Redesigning a minibinder for a DUF4404 protein

The target is a DUF4404 domain-containing protein from Chloroflexota, possibly a single domain of it: MDTGNLNKLLEQLQDEIRNTKVVDERGAELLRTLDDDIHTLLEKSTEYPDLVARTDFQRLEEAFYHFEATHPKLTVLISRLMESLNNVGI

The starting minibinder is: SKKKKKREEKIKEIAERRKKYLEALKRMLKRLKKAAEDEDLELVKDVKEQILLVAKLLIKLVKKNPGIPNNEKILKKVYKFMEAAEKIV

Predicted structure:
């Protein structure tokens, strides 16, 4: 697994989340939770990548389904992270 | 038994995830066709990439969970979605 590429993707996604404007409470909560998950991933990506990836993947899937119809830039980045985390080996 | 019930619940969870990914692929393919008709080439590029990424996720989900009913049927559908997306540009 290439942790440098993962960290760059996480930073790109975090930037896109922070530039995303939503008016619905569920969307805002999903983005806030995802921002927290990304922060955790950046801290733990070098220690326990398998455990962290499995936990955060479900939240990424939820955000993907919520935003995929309305926010294509955000969901492309989410899809890239999901695919990258799904490829992470022990 | 408790083990059999837990296994059946996991099978239902995986089947639901397969279904949601397929529904997303269907919506993305419709969106890709619309973008191509509108000649929005940047959107075509983005949605095409997203279809391929989600298709890979679904393929891996199926391969990680062998023995679940309809896995082969799901794989055939995914490859058809990928082929259709490749043909649009």
């Amino acid at each position: 697994m290439d942790t440098g590429n993962l960290n760059k993707l996480l930073e790109q996604l975090q930037d896109e989340i922070r530039n995303t404007k939503v008016v619905d409470e569920r969307g805002a909560e999903l983005l806030r939770t995802l921002d927290d998950d990304i922060h955790t991933l950046l801290e733990k990506s070098t220690e326990y990548p398998d455990l962290v990836a499995r936990t955060d993947f479900q939240r990424l899937e939820e955000a993907f389904y919520h935003f995929e119809a309305t926010h294509p830039k955000l969901t492309v980045l989410i899809s890239r992270l999901m695919e990258s985390l799904n490829n992470v080996g022990i | 038994s408790k083990k059999k019930k837990k296994r059946e619940e996991k099978i239902k969870e995986i089947a639901e995830r397969r279904k949601k990914y397929l529904e997303a692929l269907k919506r993305m393919l419709k969106r890709l066709k619309k973008a191509a008709e509108d000649e929005d080439l940047e959107l075509v590029k983005d949605v095409k990439e997203q279809i391929l990424l989600v298709a890979k996720l679904l393929i891996k989900l199926v391969k990680k969970n062998p023995g679940i009913p309809n896995n082969e049927k799901i794989l055939k559908k995914v490859y058809k979605f990928m082929e259709a997306a490749e043909k649009i540009v």

All structures and binding outcomes here are computed, and none has been tested by experiment.

What does Q50L do to the binder? Its Q50, in helix 2, hydrogen-bonds to the target's T75 and rests against V76. The mutant is predicted to bind better and becomes the baseline. Leucine gives up the hydrogen bond but lies against both residues, while binder L43 gains contact with target P72. A nonpolar side chain probably suits the methyl groups of threonine and valine.

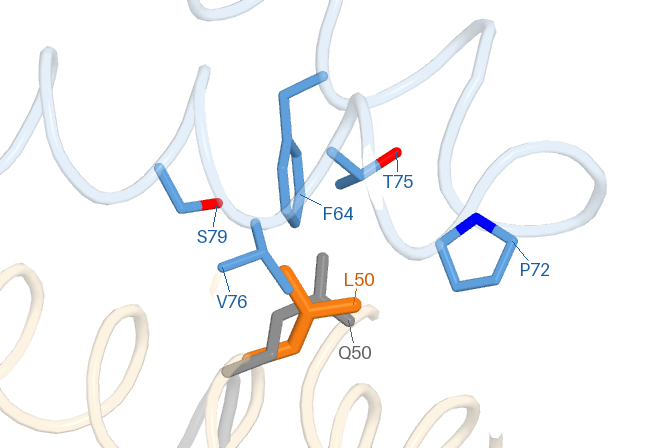
Q50L beside target F64, P72, T75, V76 and S79, with the old side chain gray, the new one orange and target residues blue. The close-ups each come from a single predicted structure, whose polar contacts are dashed; the description keeps to bonds found in a majority of the models.

How does D46E fare? Binder D46 sits against target V76. This mutant ranks far lower. The longer glutamate only grazes target P72, K73 and V76, and binder L53 and L57 lose contact with target E83 and N86, respectively. Helix 2 may have shifted, though new polar contacts form too, and the size of the drop is hard to explain.

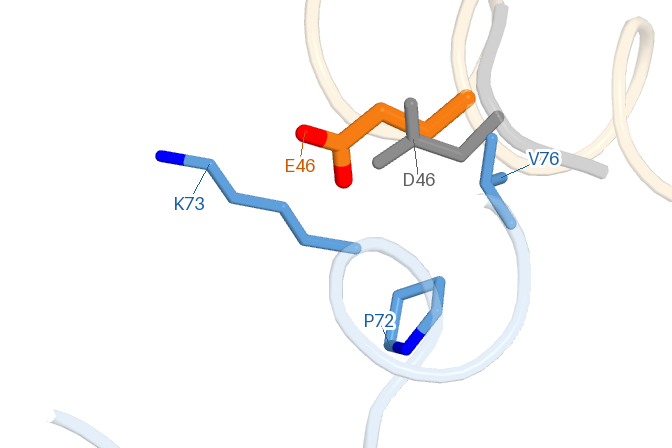
D46E with target P72, K73 and V76.

What about K20Y+Y21A+R31W, all in helix 1? Binder K20 leans on target Y65, Y21 hydrogen-bonds to target E61, and R31 touches target A69 and bonds to the backbone of E68 and A69. The result is far inferior by the score, with no reliable placement on the target. Lost hydrogen bonds or added bulk could be responsible.

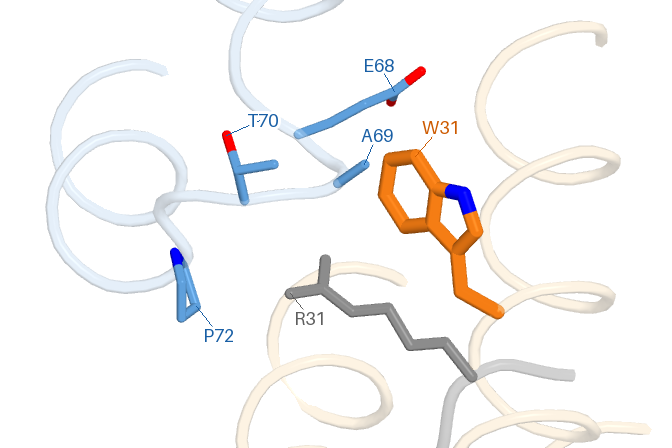
R31W near target E68, A69, T70 and P72.

Where does K20L+E49W+L57R lead? Besides K20's contact with target Y65, this involves E49, which meets target V76 and forms a salt bridge with R80, and L57, which nestles against target M82, E83 and N86. Predicted binding is much worse, and the binder's position is uncertain. Removing a salt bridge and placing a charge beside methionine are both plausible costs.

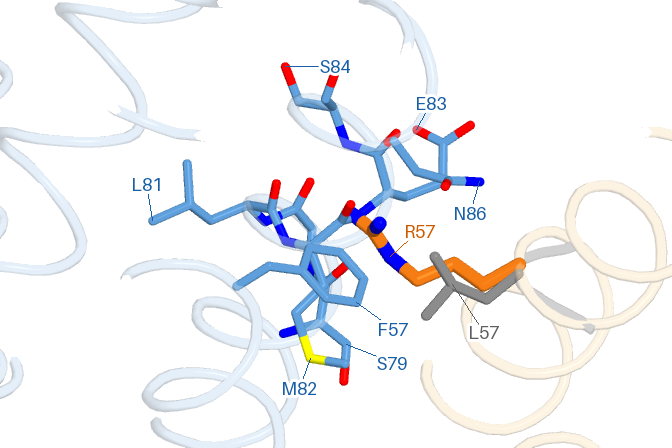
L57R, laid onto the earlier design's pose, among target F57, S79, R80, L81, M82, E83, S84 and N86.

And D46Y+L57K+K64G? Binder D46 touches target V76, L57 lies by target M82, E83 and N86, and binder K64 hydrogen-bonds to the N86 backbone. The mutant ranks far lower and yields no trustworthy complex. Position 57 again receives a charge, although bulky tyrosine or helix-weakening glycine could also be to blame.

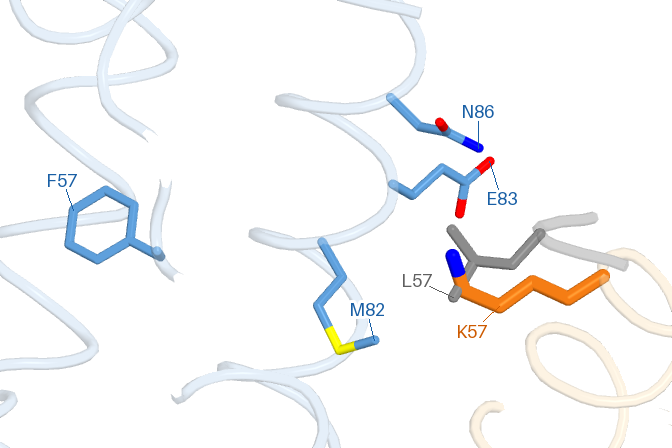
L57K with target F57, M82, E83 and N86.

What comes of K20Y+A24Q+E49D? Binder K20 and A24 contact target Y65 and F64, respectively, and E49 meets target V76 and R80. This design is predicted to bind far worse, with no dependable docking arrangement. Glutamine may crowd the space alanine fitted, or aspartate may fall short of R80, but the changes cannot be separated.

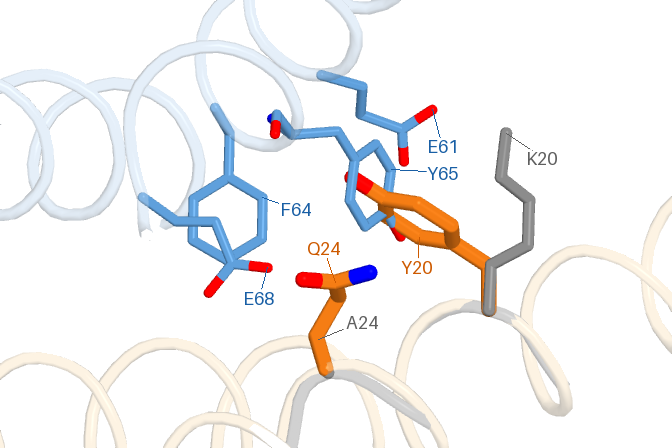
K20Y and A24Q, laid onto the earlier design's pose, with target E61, F64, Y65 and E68.

What is the effect of K26D? Binder K26, in helix 1, has no lasting contact with the target. The mutant ranks about level with the baseline, which is kept. Aspartate also stays clear of the target, which probably explains why reversing the charge matters so little.

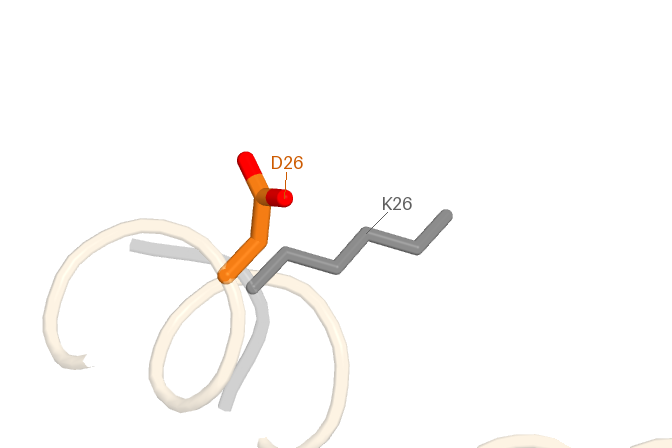
K26D, with no target residue near enough to draw.

How about K20T+R27L+L50Q? Binder K20 touches target Y65, R27 forms a salt bridge with target E68, and L50 covers target T75 and V76. The combination is far inferior by the score, and its binding mode is unresolved. It undoes the earlier gain at 50, but the starting design docked with glutamine there, so the helix 1 changes probably contribute.

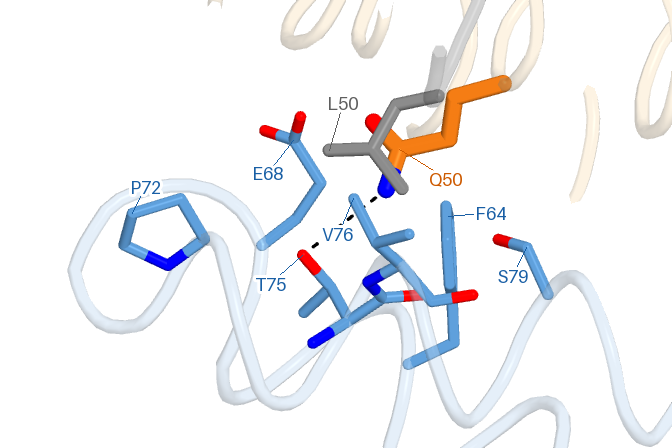
L50Q with target F64, E68, P72, T75, V76 and S79.

What happens with K20R+R31K+D46E? The original residues contact target Y65, E68 and A69, and V76, respectively. The mutant ranks lower. R20 and K31 preserve their predecessors' contacts, whereas E46 just skims the target and binder L57 loses target N86. The resemblance to D46E alone suggests that glutamate is the cost here.

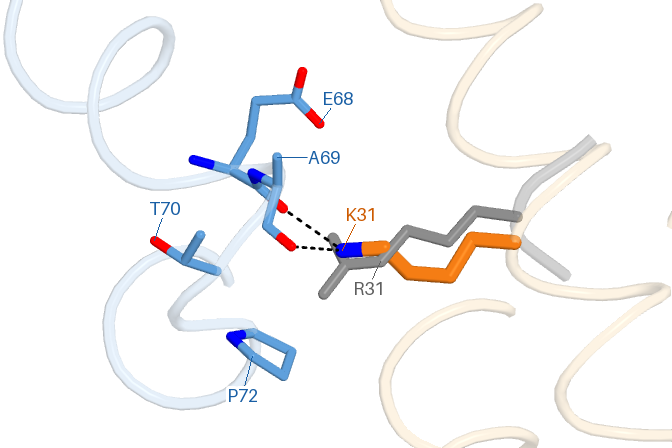
R31K near target E68, A69, T70 and P72.

How does M28L+R31E+L50M compare? Binder M28 rests on target F64, R31 bonds to the backbone of target E68 and A69, and L50 touches target T75 and V76. The mutant is superior by the score and becomes the baseline. L28 keeps F64, and E31 touches A69 without the hydrogen bonds. M50 now spans target F64, E68, P72, T75 and V76, while binder A24 moves from F64 to Y65. Flexible methionine may fill this largely nonpolar patch more fully, though its contribution is not isolated.

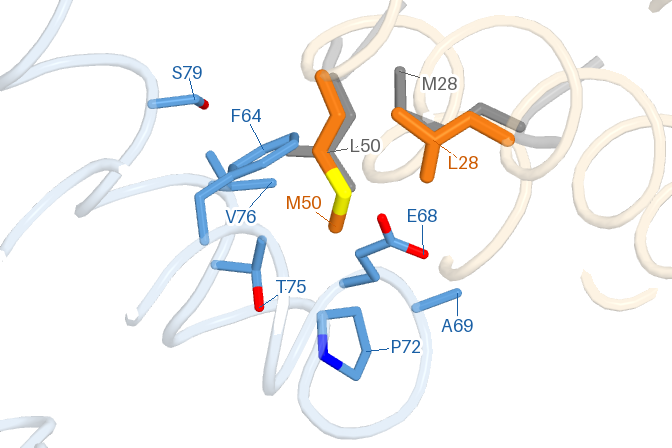
L50M and M28L with target F64, E68, A69, P72, T75, V76 and S79.

What does R27F+L28F+K60M bring? Binder R27 pairs with target E68, L28 meets target F64, and K60 hydrogen-bonds to target N87. Predicted binding is far worse, and no convincing complex emerges. As with R27L, the salt bridge is removed, but K60's bond goes too, and the new rings may crowd the interface.

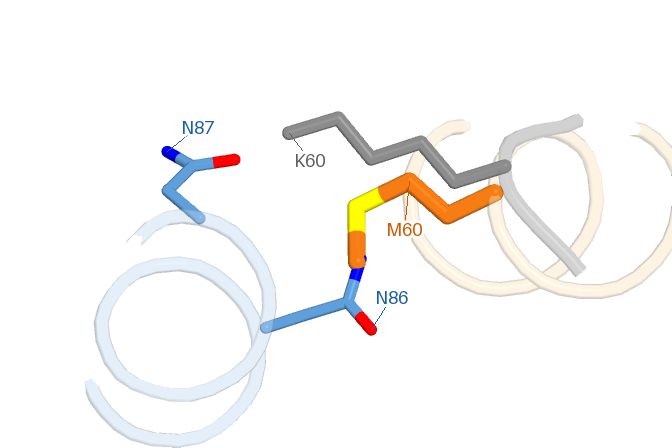
K60M, laid onto the earlier design's pose, beside target N86 and N87.

What about K20R+D46E+E86K? Binder K20 lies on target Y65, D46 touches target P72 and V76, and binder E86, in helix 3, has no regular partner on the target. The mutant ranks much lower. R20 adds a salt bridge to target E62 and K86 stays away, while E46 retains only V76. Binder L28, E31 and M50 lose target F64, A69 and E68, respectively, suggesting a looser fit that the new bridge cannot offset.

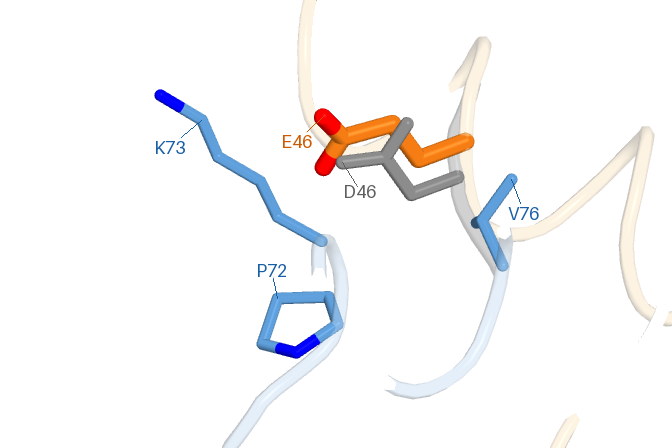
D46E alongside target P72, K73 and V76.

How does E31R+V47Y+L53N turn out? Binder E31 touches target A69, V47 only brushes it, and L53 lies across target S79, R80 and E83. The design is predicted to bind better and becomes the baseline. The restored R31 keeps A69, Y47 hydrogen-bonds to the target's E68 backbone, and N53 hydrogen-bonds to S79 while still touching E83. Binder K64 also gains a bond to the backbone of target I90. Tyrosine's reach and asparagine's match to polar neighbors may both help.

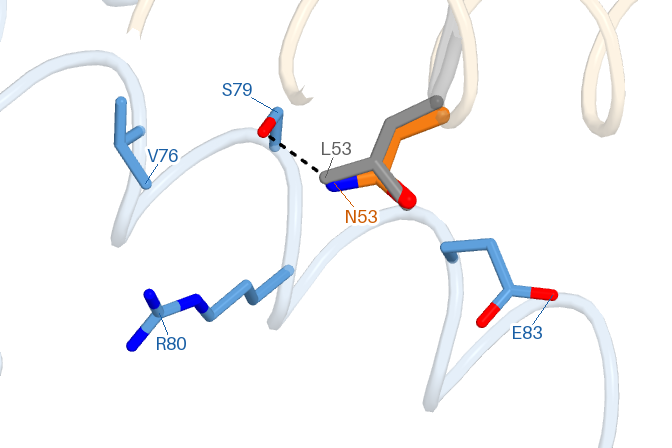
L53N with target V76, S79, R80 and E83.

What does K20R do alone? Binder K20 still rests against target Y65. The ranking is essentially unchanged, so lysine stays. Arginine makes only glancing contact with Y65, suggesting that close contact here is not critical.

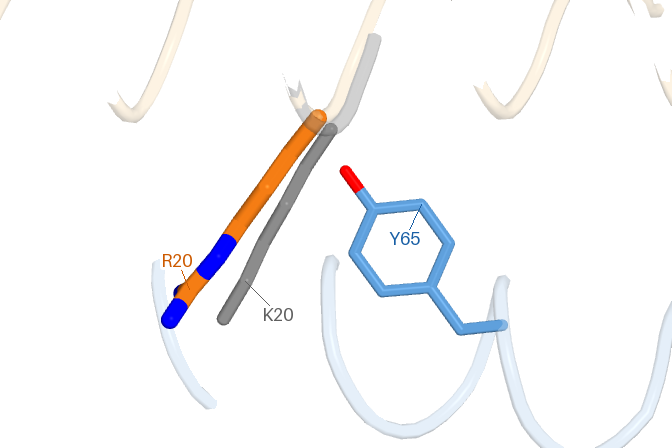
K20R beside target Y65.

And L41E+D46E+K60N? Binder L41 has no persistent target contact, D46 meets target V76, and K60 touches target N86 and bonds to its backbone. The mutant is comparable by the score and is not adopted. E41 stays off the target, E46 grazes it, and N60 keeps a hydrogen bond to N86. The effect of D46E seems to depend on the rest of the design, for reasons the contacts leave unclear.

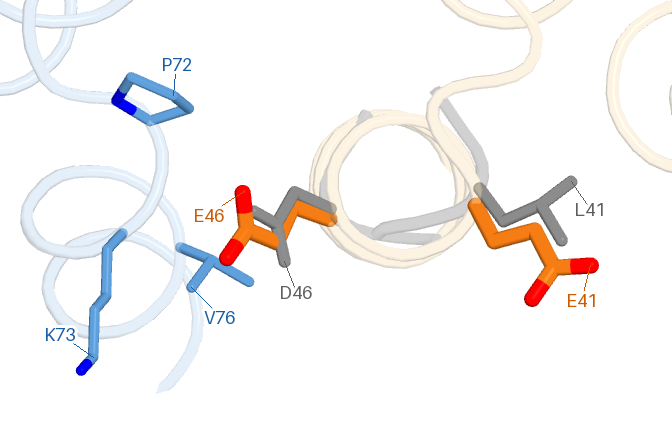
D46E and L41E, with target P72, K73 and V76.

Where does K20R+K60N+M82I land? Binder K20 and K60 contact target Y65 and N86, respectively, while the binder's own M82, in helix 3, makes no steady contact. Predicted binding is about the same, and the baseline stands. R20 skims Y65, I82 stays clear, and N60 again bonds to N86, so asparagine appears able to stand in for lysine.

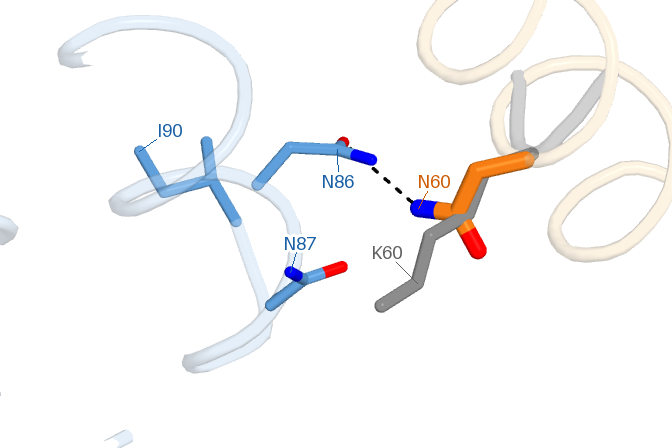
K60N with target N86, N87 and I90.

Which design is best overall? It is the baseline reached with E31R+V47Y+L53N, which differs from the start by M28L+V47Y+Q50M+L53N, ranks far higher, and has a confidently predicted interface: SKKKKKREEKIKEIAERRKKYLEALKRLLKRLKKAAEDEDLELVKDYKEMILNVAKLLIKLVKKNPGIPNNEKILKKVYKFMEAAEKIV

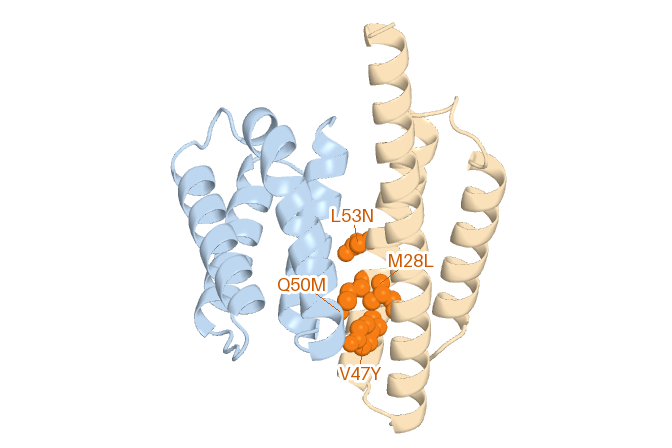
The final complex, with the target pale blue, the binder pale orange and side chains that differ from the start as orange spheres.

So what does this target want from a binder? The predictions favor a nonpolar center: methionine at binder position 50 against target F64, P72, T75 and V76, L28 and V54 on target F64, L43 on P72, and L57 by target F57, M82 and N86. Around it they favor polar partners, with binder R17 and Y21 at target E61, R27 and Y47 at E68, E49 at R80, N53 at S79, and lysine or asparagine at 60 by N86.

They lean against glutamate at 46, which ranks lower in most settings. A positive charge at 57, more bulk at 24, rings at 28, and removing the salt bridges from 27 or 49 also look risky, although each was tried only alongside other changes.